# Tuning an antibody Fv against the exodeoxyribonuclease 7 small subunit

Target, the bacterial exodeoxyribonuclease 7 small subunit: MSEPTFEDAREELSEIVGKLEAGGLTLEESLALWNRGEEVARVCTEWLEKAQAVLDAAAEDNDDADAESGAGDSTQE

Starting binder, an antibody Fv: VH: DVQLQESGPSLVKPSQTLSLTCSVTGDSVSLFSISWIRKFPGNRLEYMGFVSSVGRAKYNPSLKSRISITRDTSKNQYYLDLNSVTTEDTATYYCANPGFGYWGQGTLVTVSA VL: DIVLTQSPATLSVTPGNSVSLSCRASQSVLFAVHWYQQKSHESPRLLIKYSDELLSGIPSRFSGSGSGTDFTLSINSVETEDFGMYFCQQAFSSPLTFGGGTKLEIK

Here is the predicted structure of the unmutated complex.
């Protein structure tokens, strides 16, 4: 489990990547940090997927209204 | 399997520093973040801040510069320092990793002259 | 700060009946609401994360729903062990904030 908010998780991921790029870690330290980074990245991805689902639901409501007015135009694409 | 336990004084005088320790036992817990949350009389909960798995701390602005959250990964201990306390800081203090559902048992700290 | 308003403040129920607890946010928090149970003399216990994800080990009679500003915790067929305080918490933006709680008590 990661940080309290999405922004906190994203900041932690950025710091993990920075530590891995800086070098100077043993193999064991690098693997532990890499495993943590994978967990945090997974949390970020899941958050973005859930957020996209909410946005898609809102867009469907708007697209139903917009599609009613512009249905003949966009279907050729 | 992870367990958290808060320890520290139960009584602190106004203007002093409240210092608490969260001891964490179990698997590789030094890679987790630890949050501090307090519950006031009257059931109001306040998120105080956290220290991340890489050692970065972030605090509730309502506590401004009074708060410090630190850690010692060699001991698997996490620390809360709250400076210049008043009676309004009387609360039950918890350390937690809420995303994993891990909470300590809580410790009541009373601030009284 | 995002204010979470829980209602009702107290909910009296006979075991076996079902209840719904409300949490309303002062602005959209998308899906980022967590629900906690706290019984007398115990620590808070995470029940549901991100509006509707039931944690492992939590009885299936608990469920959550909602997005945006309106969120609901439902308990189907309340059992005597369910009485206590219930808190919602938003995890959308800092500072993290909690609702004022709903006390679930026996009727």
């Amino acid at each position: 489990m990661s940080e309290p908010t999405f922004e906190d998780a994203r900041e932690e991921l950025s710091e993990i990547v920075g530590k891995l790029e800086a070098g100077g870690l043993t193999l064991e330290e690098s693997l532990a940090l890499w495993n943590r980074g994978e967990e945090v990245a997974r949390v970020c991805t899941e958050w973005l997927e859930k957020a996209q689902a909410v946005l898609d639901a809102a867009a469907e409501d708007n697209d139903d209204a917009d599609a009613e007015s512009g249905a003949g135009d966009s279907t050729q694409e | 399997d992870v367990q958290l336990q808060e320890s520290g004084p139960s009584l602190v005088k106004p203007s002093q520093t409240l210092s608490l320790t969260c001891s964490v036992t179990g698997d590789s817990v030094s890679l987790f973040s630890i949050s501090w949350i307090r519950k006031f009389p009257g059931n109001r909960l306040e998120y105080m801040g956290f220290v991340s798995s890489v050692g970065r701390a972030k605090y509730n602005p309502s506590l401004k510069s009074r708060i410090s959250i630190t850690r010692d990964t060699s001991k698997n201990q996490y620390y809360l320092d709250l400076n210049s306390v008043t009676t309004e800081d009387t609360a039950t203090y918890y350390c937690a990793n809420p995303g994993f559902g891990y909470w300590g048992q809580g410790t009541l700290v009373t601030v009284s002259a | 700060d995002i204010v979470l308003t829980q209602s009702p403040a107290t909910l009296s129920v006979t075991p076996g009946n079902s209840v719904s607890l409300s949490c309303r946010a002062s602005q959209s928090v998308l899906f980022a609401v967590h629900w906690y149970q706290q019984k007398s003399h115990e620590s808070p216990r995470l029940l549901i994360k991100y509006s509707d994800e039931l944690l492992s080990g939590i009885p299936s009679r608990f469920s959550g729903s909602g997005s945006g500003t309106d969120f609901t915790l439902s308990i189907n067929s309340v059992e005597t062990e369910d009485f206590g305080m219930y808190f919602c918490q938003q995890a959308f933006s800092s500072p993290l904030t909690f609702g004022g709680g709903t006390k679930l008590e026996i009727k």

Binder residues carry the prefix HC (heavy chain) or LC (light chain), and unprefixed residues belong to the target. Numbering is sequential along each chain.

The site combines the target's N-terminal loop, Met1 to Thr5, with several helical surfaces. The heavy chain faces an acidic stretch comprising Asp8, Glu11, Glu12 and Glu15, along with Ala32 and Arg36. The light chain covers Trp47, Lys50 and Ala51, and both chains meet at Pro4.

All structures and binding changes here are computed, and none has been confirmed by measurement. Each round is compared with the reference, the best design so far, beginning with the starting binder.

## Round 1

Which way does predicted affinity move with HC F50W + LC L96F?

Result: Sharply downward. In the reference, HC Phe50 in CDR-H2 rests against Pro4 and Asp8, while LC Leu96 in CDR-L3 also touches Pro4. The variant has no reliable pose, so its contacts cannot be read. Enlarging both side chains may overcrowd the space around the proline.

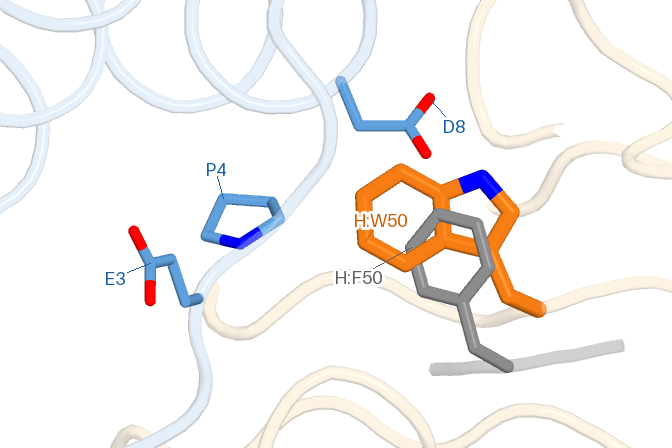
HC F50W beside Glu3, Pro4 and Asp8, with the old side chain gray, the new one orange and target residues blue. Throughout, dashed lines are the polar contacts of just the one model drawn; only those that persist from model to model count as bonds in the text.

## Round 2

Could HC S53D + LC A91L strengthen binding?

Result: No, predicted binding falls steeply. HC Ser53 in CDR-H2 hydrogen-bonds to Glu12 and Arg36, and LC Ala91 in CDR-L3 grazes Pro4 and Thr5. No dependable complex emerges for the variant. Aspartate could pair with Arg36 but risks repelling Glu12, and leucine may be too large for the alanine's place.

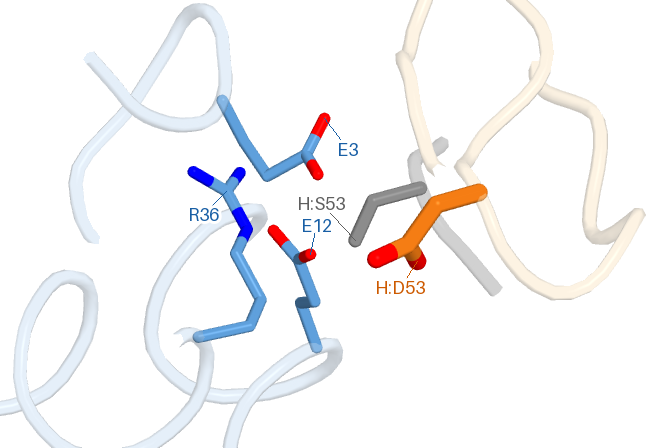
HC S53D, overlaid on the reference pose, with Glu3, Glu12 and Arg36.

## Round 3

How does HC F100H + LC S93P rate as a change to binding?

Result: Very harmful, by prediction. HC Phe100 in CDR-H3 lies against Met1, and LC Ser93 in CDR-L3 only brushes Thr5. The variant cannot be placed with confidence. Histidine is a more polar partner for methionine, and proline restricts the loop backbone, so either could be responsible.

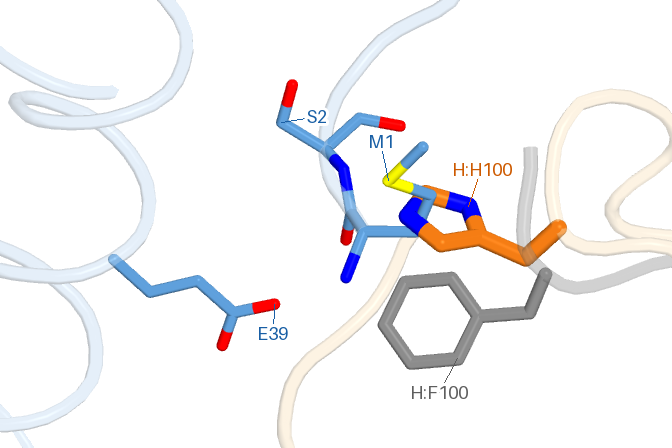
HC F100H, superimposed on the reference pose, near Met1, Ser2 and Glu39.

## Round 4

If HC F100L + LC F31P were the only difference from the reference, would binding stay the same?

Result: No, it is predicted to drop greatly. HC Phe100 covers Met1, while LC Phe31 in CDR-L1 spreads across Trp47, Lys50 and Ala51. The modelled arrangement becomes unreliable. Leucine keeps the first position hydrophobic, but proline probably cannot replace a broad aromatic face at the second, and may distort the loop.

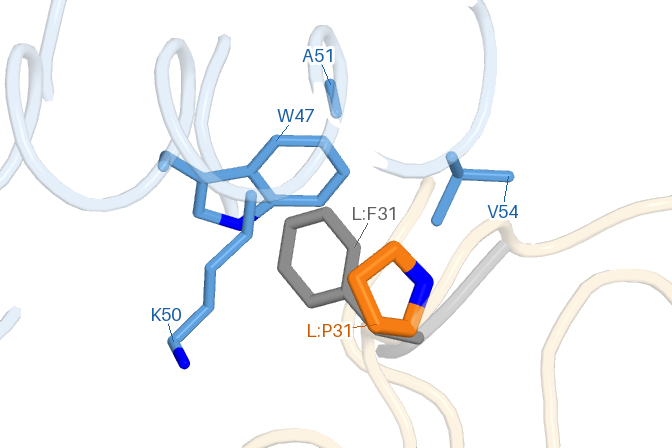
LC F31P with Trp47, Lys50, Ala51 and Val54 of the target.

## Round 5

Would HC F50L + LC L96W be a gain or a loss for binding?

Result: A large predicted loss. The two residues flanking Pro4 now change in opposite directions, with HC Phe50 shrinking and LC Leu96 growing. No trustworthy pose results. Together with round 1, this suggests that the shape around Pro4 matters and that hydrophobicity alone is not enough.

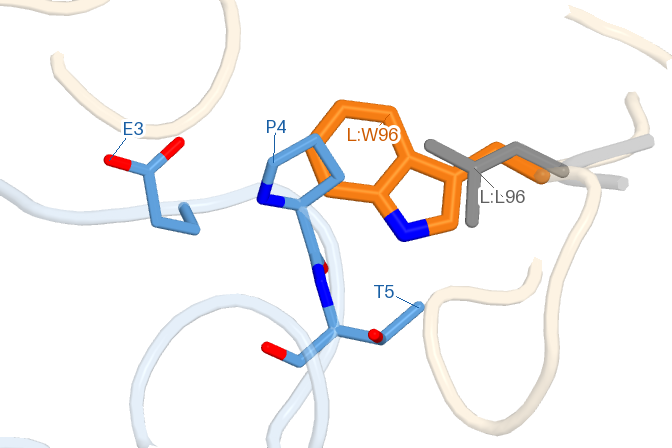
LC L96W, laid onto the reference pose, beside Glu3, Pro4 and Thr5.

## Round 6

In which direction does HC V54D + LC L96F shift the computed affinity?

Result: Far downward. HC Val54 in CDR-H2 leans on Glu15, and LC Leu96 on Pro4. The variant's placement is uncertain. Aspartate would bring negative charge next to Glu15, a plausible penalty. However, LC L96F also featured in round 1 and could explain the drop itself.

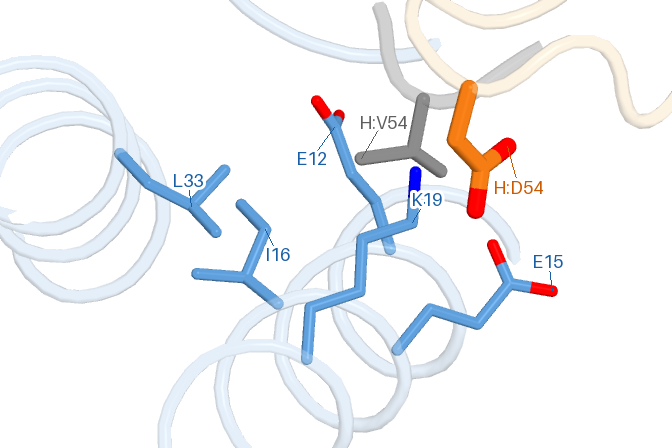
HC V54D, overlaid on the reference pose, among Glu12, Glu15, Ile16, Lys19 and Leu33.

## Round 7

Could HC S35N + HC S53A boost binding?

Result: No, predicted binding stays about level. HC Asn35 in CDR-H1 skims Pro4, as the serine did. HC Ala53 gives up the hydrogen bond to Arg36 but still rests against that residue, and it bonds to Glu12 through the backbone. The serine hydroxyl therefore appears dispensable here. Neither substitution is kept.

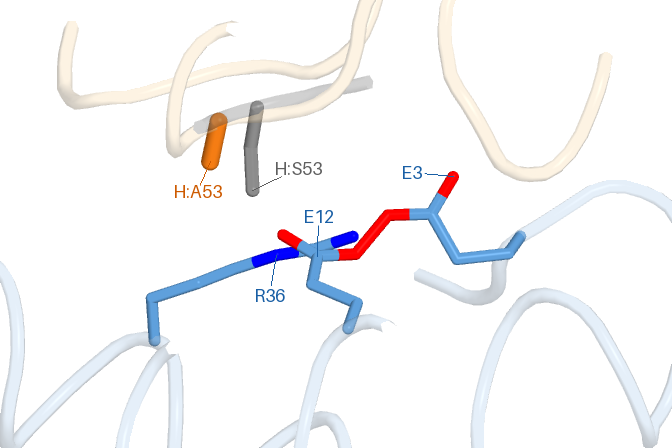
HC S53A with Glu3, Glu12 and Arg36.

## Round 8

How should HC S33R + LC A91L be rated for binding?

Result: Strongly harmful, according to the prediction. HC Ser33 in CDR-H1 lightly touches Ser2 and Glu3, and LC Ala91 sits at the edge of Pro4 and Thr5. The variant finds no convincing pose. Arginine complements the nearby acids in charge but may not fit. LC A91L, shared with round 2, is also suspect.

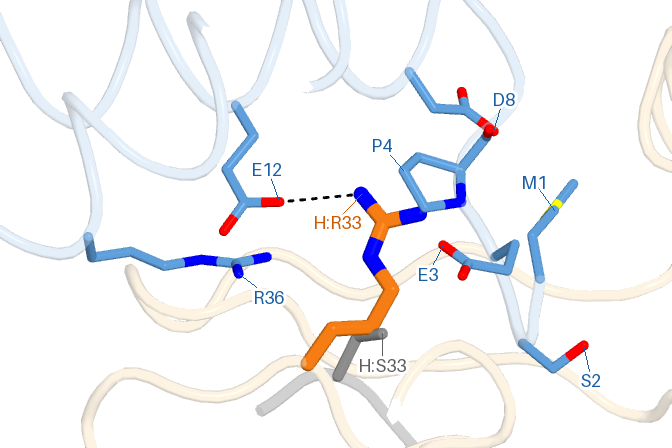
HC S33R amid Met1 to Pro4, Asp8, Glu12 and Arg36.

## Round 9

With HC R56H + HC N97T as the only change, would binding hold steady?

Result: No, a steep decrease is predicted. HC Arg56 in CDR-H2 forms salt bridges with Glu11 and Glu15, whereas HC Asn97 in CDR-H3 makes only slight contact with Met1. The new contacts cannot be assigned reliably. Histidine is shorter and mostly neutral at physiological pH, making lost charge pairing the likelier cause.

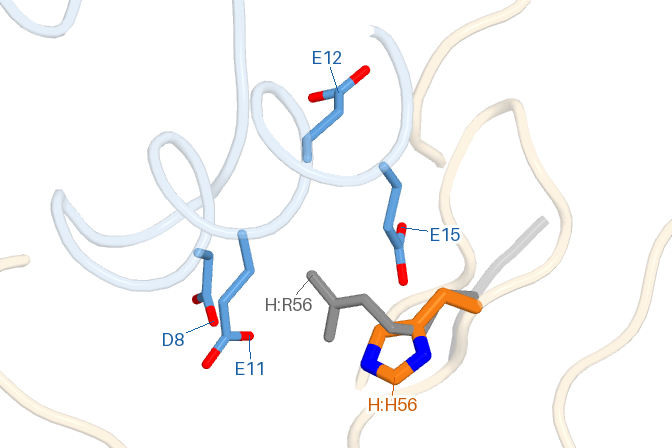
HC R56H, set onto the reference pose, facing Asp8, Glu11, Glu12 and Glu15.

## Round 10

Is HC S52F + HC G101E a gain or a loss for binding?

Result: A predicted gain. HC Ser52 in CDR-H2 has only glancing contact with Glu3 and Glu15. Phenylalanine there settles against Asp8, Glu11 and Glu12, plausibly covering the nonpolar parts of their side chains. HC position 101 in CDR-H3 makes no lasting target contact as either glycine or glutamate, though an indirect effect is possible. Both substitutions pass into the new reference.

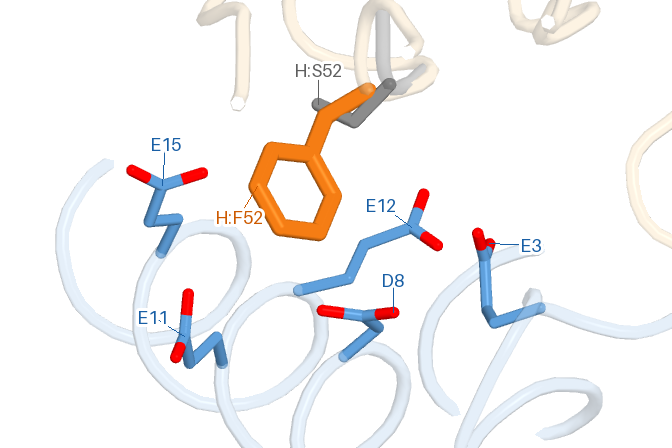
HC S52F with Glu3, Asp8, Glu11, Glu12 and Glu15.

## Round 11

Where does modelled affinity go with HC L31A + HC F52S?

Result: Nowhere much; it stays roughly put. HC Leu31 in CDR-H1 packs against Ala32 and Arg36, contacts that alanine loses. Restoring HC Ser52 trades the ring's packing for a light touch on Glu15. Meanwhile, HC Ser33 gains a hydrogen bond to Glu3, which may compensate.

The variant retains HC Glu101 and holds level without HC Phe52, so the ring cannot simply be credited with round 10's gain. The reference is unchanged.

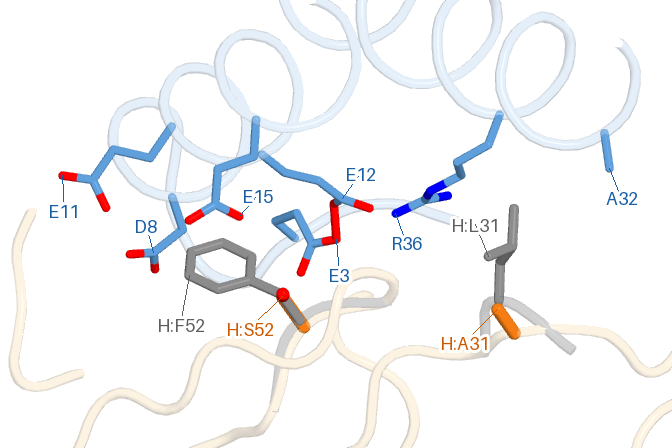
HC F52S and HC L31A with Glu3, Asp8, Glu11, Glu12, Glu15, Ala32 and Arg36.

## Round 12

Might HC R56Y + LC A91M improve binding?

Result: No, it is expected to weaken binding severely. HC Arg56 pairs with Glu11 and Glu15, and LC Ala91 just reaches Pro4 and Thr5. The variant yields no credible pose. Tyrosine cannot supply arginine's charge, and methionine, like leucine earlier, may crowd LC position 91. The pairing leaves their separate effects unresolved.

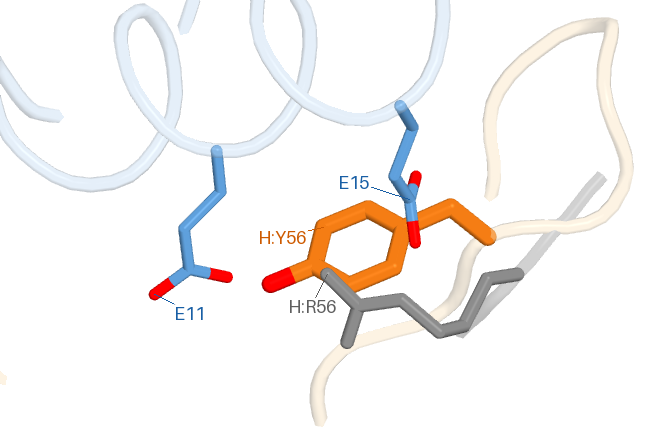
HC R56Y, superimposed on the reference pose, opposite Glu11 and Glu15.

## Round 13

What rating does HC F50Y + HC P98F earn for binding?

Result: Harmful, as modelled. HC Tyr50 preserves the packing on Pro4 and Asp8 and adds a hydrogen bond to Asp8. In CDR-H3, HC Pro98 touches Glu3, while phenylalanine there also reaches Ser2 and Pro4. These added contacts do not explain the decline. Burying a hydroxyl or accommodating a large ring may cost more than it returns.

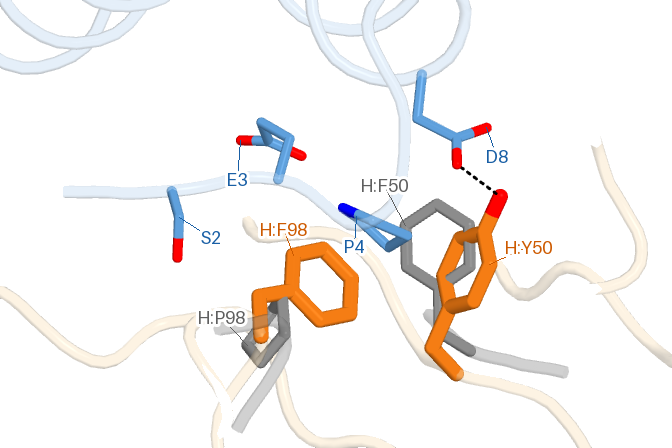
HC P98F and HC F50Y around Ser2, Glu3, Pro4 and Asp8.

## Round 14

If the reference carried HC S53G + HC P98K, would binding be unchanged?

Result: No, it is predicted to decrease. HC Ser53 hydrogen-bonds to Glu12, whereas glycine keeps no stable target contact. HC Lys98 extends the proline's Glu3 packing to Ser2 and forms salt bridges with Glu3 and Glu12, but it also approaches the positive Arg36. Elsewhere, LC Ser67 gains contact with the target's Val54. Repulsion from Arg36 and the lost contact at HC position 53 may outweigh these additions.

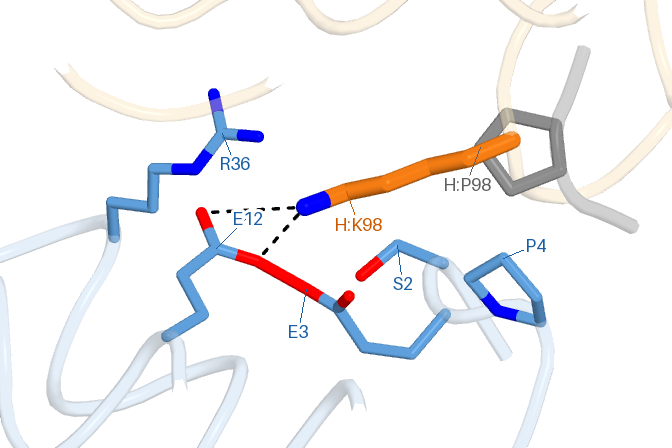
HC P98K with Ser2, Glu3, Pro4, Glu12 and Arg36.

## Round 15

Does HC P98S + LC A91S amount to a gain or a loss for binding?

Result: A gain, by prediction. HC Ser98 keeps the proline's contact with Glu3 and adds Pro4. LC Ser91 remains a light contact, now with Met1 as well as Pro4 and Thr5. Nearby, HC Ser33 hydrogen-bonds to Glu3, HC Tyr47 packs against Pro4, and HC Phe52 reaches Glu3. HC Arg56 loses its packing on Glu15 but keeps its salt bridges.

Small side chains and a freer CDR-H3 backbone may let the target's N-terminal loop settle more closely, although neither substitution is tested alone. Both are carried forward.

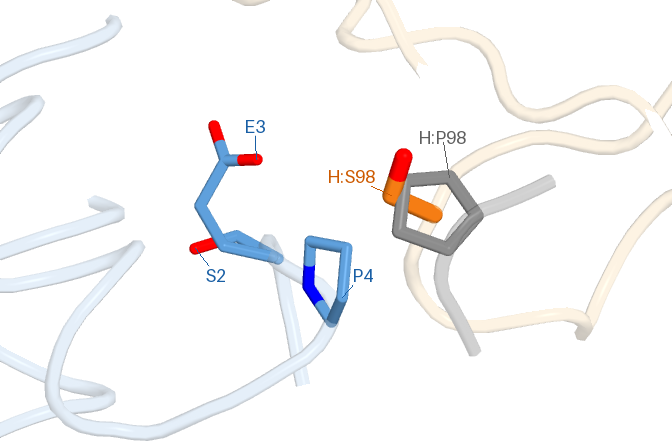
HC P98S beside Ser2, Glu3 and Pro4.

## The final design

The best design overall carries HC S52F + HC P98S + HC G101E + LC A91S. It is predicted to bind better than the starting binder, with moderate confidence in the modelled interface.

Final sequences: VH: DVQLQESGPSLVKPSQTLSLTCSVTGDSVSLFSISWIRKFPGNRLEYMGFVFSVGRAKYNPSLKSRISITRDTSKNQYYLDLNSVTTEDTATYYCANSGFEYWGQGTLVTVSA VL: DIVLTQSPATLSVTPGNSVSLSCRASQSVLFAVHWYQQKSHESPRLLIKYSDELLSGIPSRFSGSGSGTDFTLSINSVETEDFGMYFCQQSFSSPLTFGGGTKLEIK

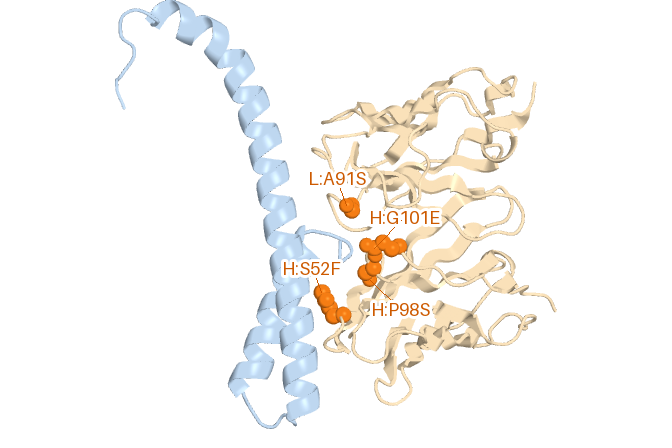
The final complex, with the target pale blue, the binder pale orange and side chains that differ from the start shown as orange spheres.

## What this target wants from a binder

Because every round changes a pair of residues, preferences at individual positions remain inferences.

Around the N-terminal loop, the predictions favor a close fit without added bulk. HC Tyr47, HC Phe50 and LC Leu96 enclose Pro4, while small residues suit HC positions 33 and 98 and LC position 91. Serine occupies all three in the final design.

Along the acidic helix, they favor long, positive side chains: HC Arg56 for Glu11 and Glu15, and HC Lys58 for Asp8 and Glu11. Serine or alanine serves at HC position 53, beside the uncharged HC Val54. HC Phe52 and HC Leu31 add packing but appear replaceable, at least together.

On the light-chain side, the final model places the aromatic LC Phe31 and LC Tyr50 against Trp47 and Lys50, with the acidic LC Asp52 and LC Glu53 pairing with Lys50.

The predictions disfavor larger side chains around Pro4, aspartate at HC position 53 or 54, loss of the charge at HC position 56, and lysine at HC position 98 near Arg36. Variants that replace HC Phe100 while adding a proline to a light-chain loop also fare poorly. Extra contacts alone do not ensure better predicted binding at this site.